Q: Which surface of the target, a leucine rich repeat variant protein from unclassified Roseateles, does the nanobody cover?
Target, possibly a single domain: MICSAEEFARLRISQIPAEQERAGSDDAPADVWLAVIERYPDMREWVANNKTVPLEVLDRLANDPSTAVRYTVAGKRKLSQDLQRALMRDPDSSVRHALACNAKCDTAVLAELTSDEEPFVSDAAKKRLQVRSGAL
Starting nanobody: QVQLQESGGGLVQAGGSLRLSCAASGSISGARTITWYRQAPGKQREWVATMFPYDRTDYASSVEGRFTLSRDNAKNTVYLQMNSLKPEDTAVYYCNLEIDSVKYWGQGTQVTVSS

A: A mostly helical patch, with target Y71, H97 and F120 amid polar and charged residues such as E45, D92, E118 and K127. Numbering runs sequentially along each chain, without an antibody scheme. All structures and binding effects here are computed, not measured. Each variant is built on and compared with the incumbent, the best design so far.

Q: What does Y54F do in the binder's CDR2?

A: It is expected to reduce affinity. Tyrosine hydrogen-bonds to target E45 and packs against target Y71. Phenylalanine touches both but lacks the hydroxyl for that bond. The loss may matter in this setting, even though binder P53 gains a backbone hydrogen bond to Y71.

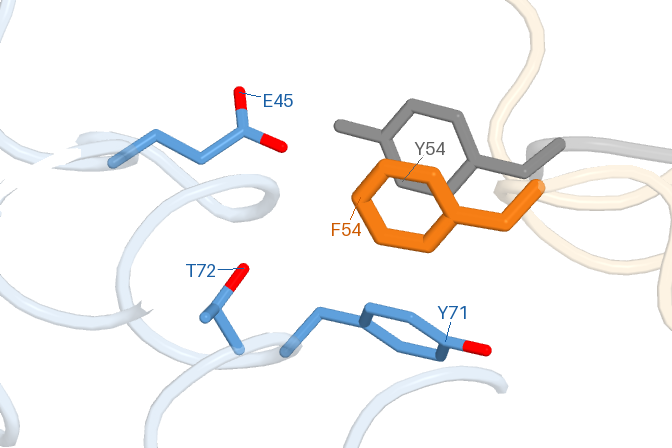
Y54F beside target E45, Y71 and T72, with the old side chain gray, the new one orange and target residues blue. Only one of the repeated predictions is pictured each time, with dashes for its possible hydrogen bonds; the discussion ignores those that don't recur across predictions.

Q: And Y54N?

A: Lower affinity is expected here too. Asparagine can form hydrogen bonds but is probably too short: it keeps no lasting contact with target E45, Y71 or anything else on the target.

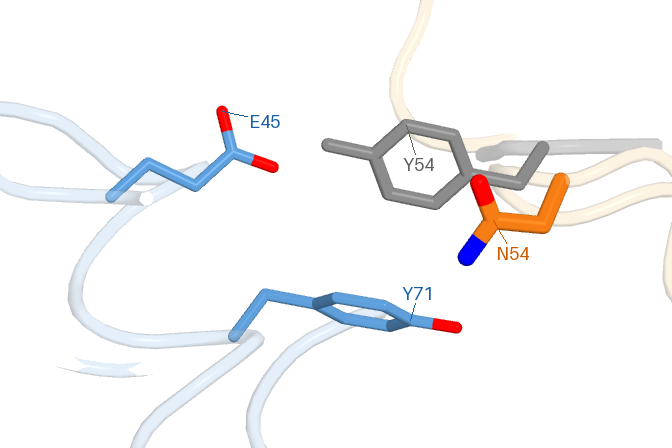
Y54N with target E45 and Y71.

Q: What about T33D in CDR1?

A: That is expected to reduce affinity sharply. Threonine rests against target F120, whereas the aspartate variant has no reliably predicted binding arrangement. A negative charge beside a hydrophobic ring may be costly, though no contacts are available to confirm this.

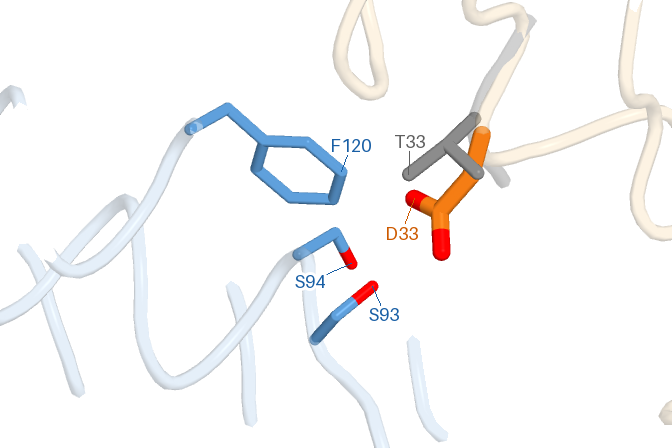
T33D laid onto the earlier design's pose, with target S93, S94 and F120.

Q: How does R32F, next door, fare?

A: It is expected to enhance affinity and becomes the incumbent. Arginine lies against target T67, while phenylalanine makes no persistent target contact. The gains appear elsewhere: binder A31 meets target A68, binder T35 meets target F120, and binder R56 packs against target Y71. The benefit may therefore come indirectly, from how the loop settles.

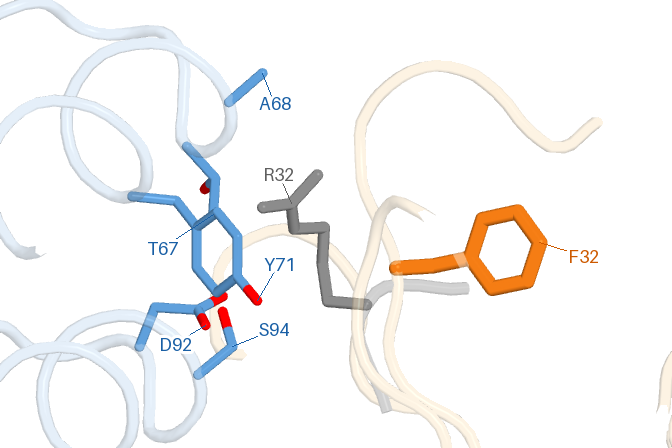
R32F with target T67, A68, Y71, D92 and S94.

Q: What happens with Y54L?

A: A large drop in affinity is expected. Leucine still touches target Y71, now joined by binder F52, but cannot hydrogen-bond to target E45. Hydrogen bonds also disappear between binder Y37 and target E118, and between the binder's S101 backbone and target D92. That spread suggests a wider disturbance of the interface.

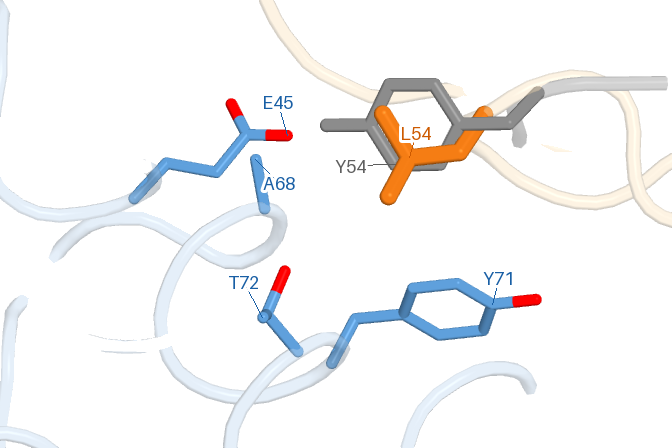
Y54L with target E45, A68, Y71 and T72.

Q: And F52L, also in CDR2?

A: This mutation is expected to enhance affinity, so it joins R32F in the incumbent. Leucine packs against target S94, H97 and F120, just as phenylalanine does. Binder P53 gains contact with S94, while binder T35 and R56 lose their packing against target F120 and Y71 respectively. A smaller hydrophobic side chain may let the loop seat better.

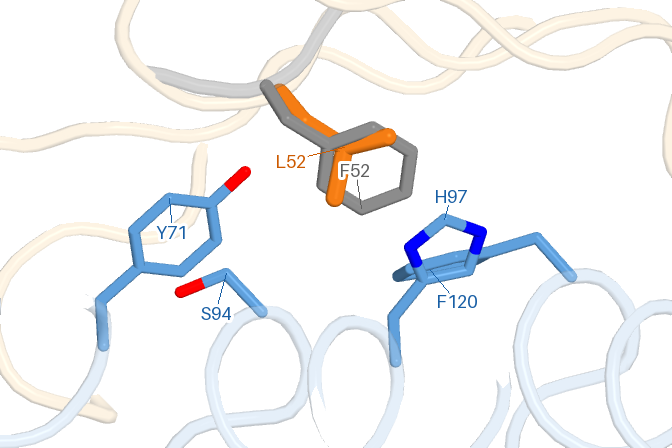
F52L with target Y71, S94, H97 and F120.

Q: What does R56N do in that loop?

A: Expected affinity stays about the same, and arginine is retained. In the incumbent it only grazes target Y71. Asparagine forms a hydrogen bond there, with no evident net gain.

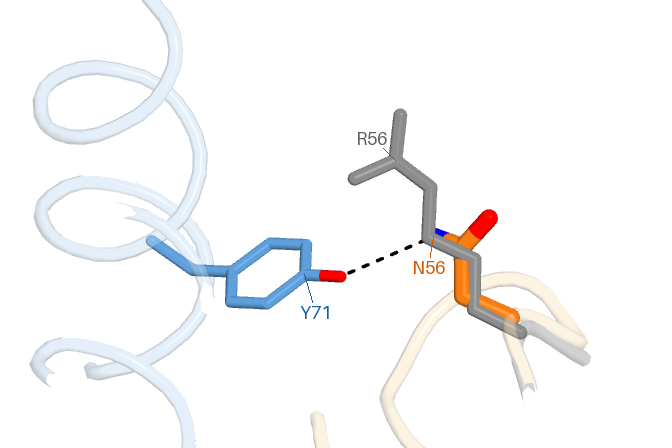
R56N with target Y71.

Q: How about Y54S+K103Q, spanning CDR2 and CDR3?

A: Together they are expected to reduce affinity greatly. The tyrosine that engages target E45 and Y71 goes, as does the lysine that forms a salt bridge with target E118. No dependable complex is predicted, and the blame cannot be divided between the mutations.

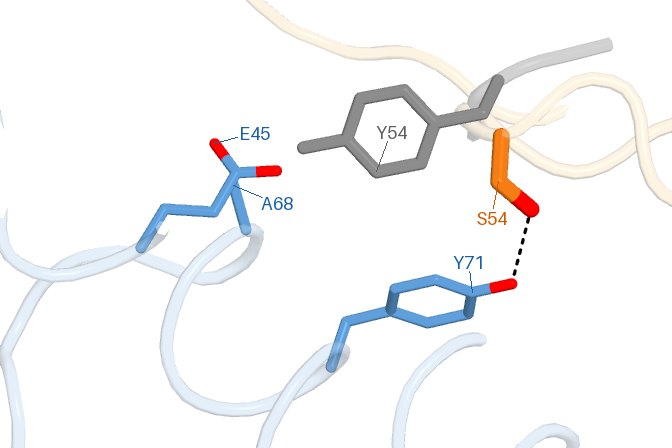
Y54S, one of the paired mutations, with target E45, A68 and Y71.

Q: And T50A+S101G, in the same two loops?

A: The pair is expected to enhance affinity, and both enter the incumbent. Alanine keeps threonine's packing against target F120. Glycine gives up serine's contact with target P91 but preserves the backbone hydrogen bond to target D92.

Elsewhere, binder T35 returns to F120 and binder W47 gains a hydrogen bond to target D123. Binder D58 packs against target H97 and no longer sits close to the like-charged D123. Smaller side chains may allow a closer fit, but neither mutation can be credited alone.

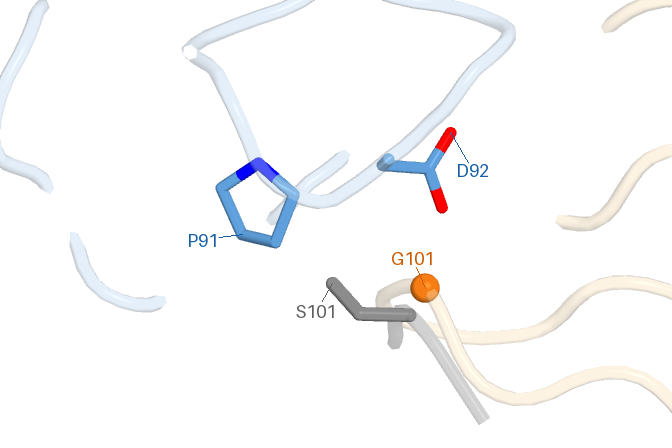
S101G, one of the paired mutations, with target P91 and D92.

Q: What does R56N do in this new background?

A: Again, little change in affinity is expected, so the incumbent stands. Both arginine and asparagine now hydrogen-bond to target Y71, which suggests the position needs neither length nor positive charge.

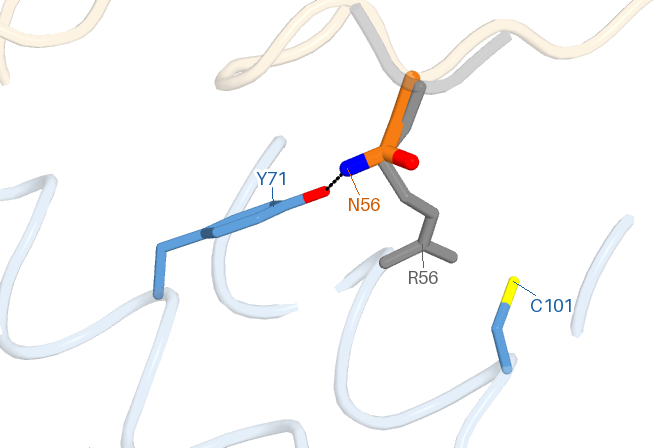
R56N with target Y71 and C101.

Q: What about K103Y?

A: Affinity is expected to fall steeply. Lysine's salt bridge to target E118 gives way to a tyrosine that just brushes target S93. The backbones of binder D100 and G101 also lose their hydrogen bonds to target D92, so the charge pair may help hold CDR3 in place.

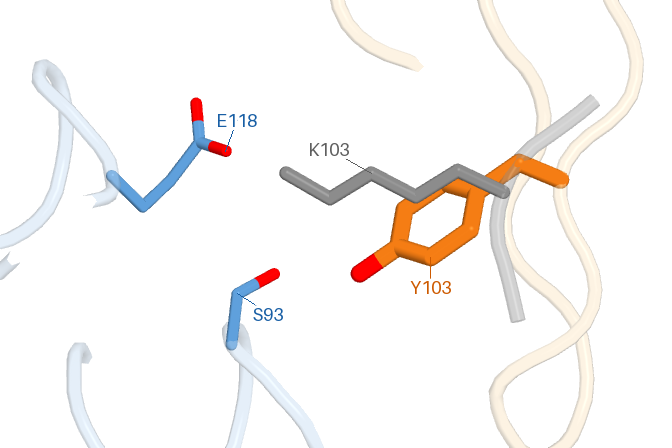
K103Y with target S93 and E118.

Q: And D58H in CDR2?

A: It is expected to reduce affinity markedly. Aspartate hydrogen-bonds to and packs against target H97, and forms a salt bridge with target K127. Histidine keeps only the packing, and binder T35 loses touch with target F120. The negative charge seems well matched to these neighbours.

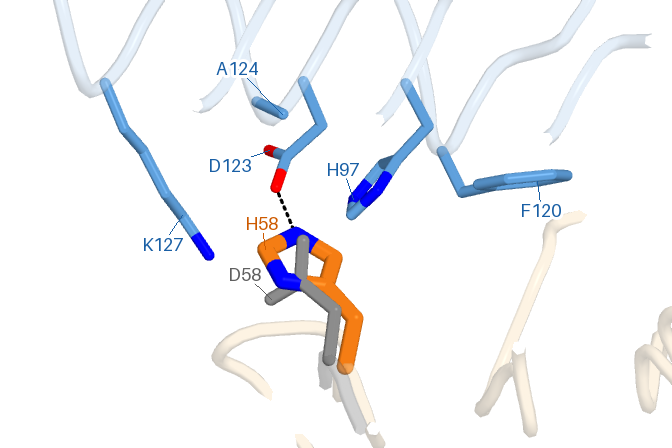
D58H with target H97, F120, D123, A124 and K127.

Q: How does Y54L fare on the present incumbent?

A: This time affinity is expected to be essentially unchanged, and tyrosine stays. Leucine again keeps the contact with target Y71 and forfeits the hydrogen bond to target E45, but the more distant losses do not recur. That bond is apparently dispensable here. The intervening F52L and T50A+S101G may make the interface more tolerant, though which is responsible is unknown.

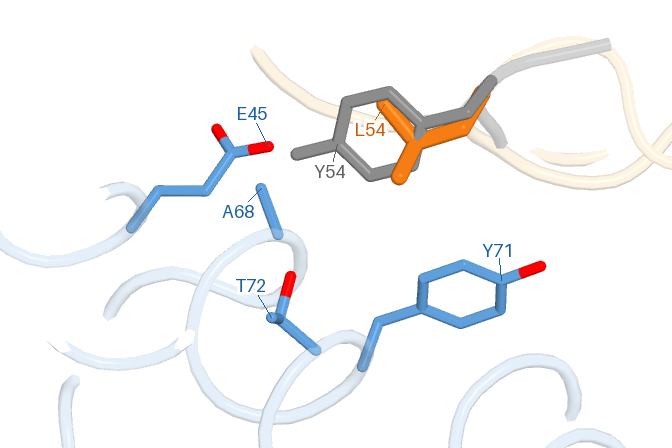
Y54L in the later background, with target E45, A68, Y71 and T72.

Q: What does E98D do in CDR3?

A: Shortening this acid is expected to reduce affinity. Glutamate, though near the like-charged target D92, packs against target S93 and hydrogen-bonds to its side chain and backbone. Aspartate loses the packing and the backbone bond, and lies near another acid, target E118.

Binder D100 gains a salt bridge with target R70 but approaches the acidic target D90. Binder G101 switches its hydrogen bond from target D92 to the backbone of target P91, and binder T35 leaves target F120. Glutamate's reach probably gives the better fit.

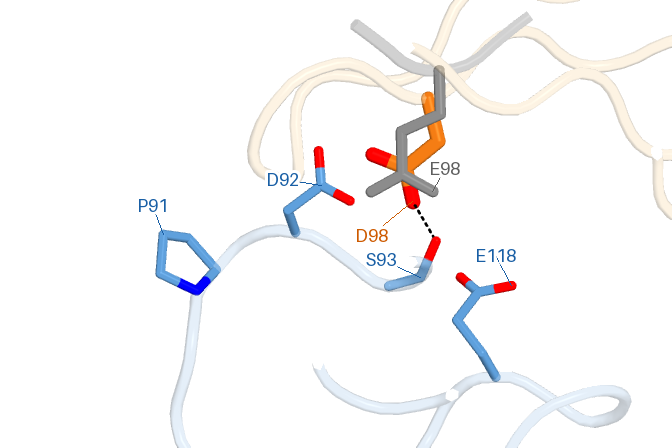
E98D with target P91, D92, S93 and E118.

Q: And D58G?

A: A severe loss of affinity is expected. Glycine holds none of aspartate's contacts with target H97 and K127, and binder T35 again parts from target F120. As with histidine, losing the carboxylate is the likely cause.

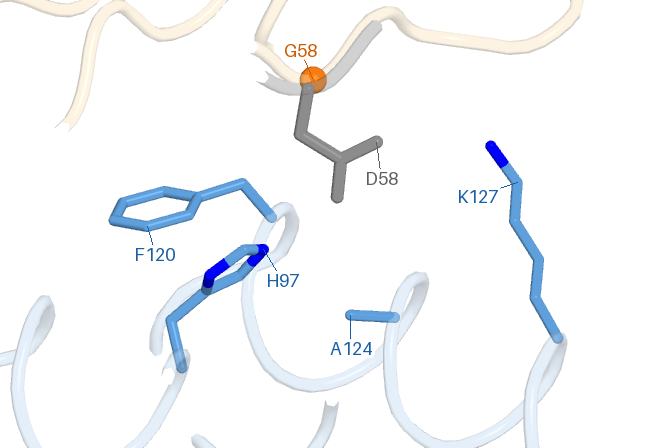
D58G with target H97, F120, A124 and K127.

Q: Which design comes out best overall?

A: The one carrying R32F+T50A+F52L+S101G. Its interface is confidently modelled, and it is expected to enhance affinity greatly over the starting nanobody.
Final sequence: QVQLQESGGGLVQAGGSLRLSCAASGSISGAFTITWYRQAPGKQREWVAAMLPYDRTDYASSVEGRFTLSRDNAKNTVYLQMNSLKPEDTAVYYCNLEIDGVKYWGQGTQVTVSS

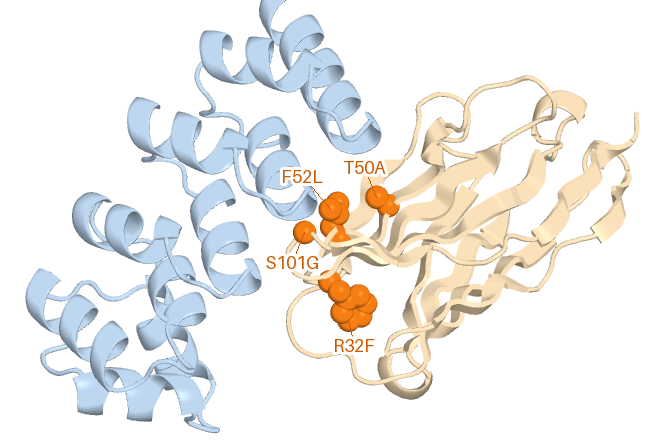
The final complex, with the target pale blue, the binder pale orange and side chains that differ from the start as orange spheres.

Q: What does this target want from a binder?

A: The predictions favor hydrophobic packing around target F120, flanked by matched charges. Binder T35, W47, A50 and L52 cover that ring, with leucine preferred to phenylalanine at 52. Binder D58 supplies an acid for target H97 and K127, K103 a positive charge for target E118, and E98 the reach to engage target S93. Alanine at 50 and glycine at 101 are favored as a pair, and phenylalanine at 32 seems to help indirectly.

At binder position 54, tyrosine is the safest partner for target E45 and Y71, with leucine matching it only in the later background. Position 56 accepts arginine or asparagine. The predictions argue against aspartate at 33, a short polar side chain at 54, a shorter acid at 98, and giving up the charge at 58 or 103.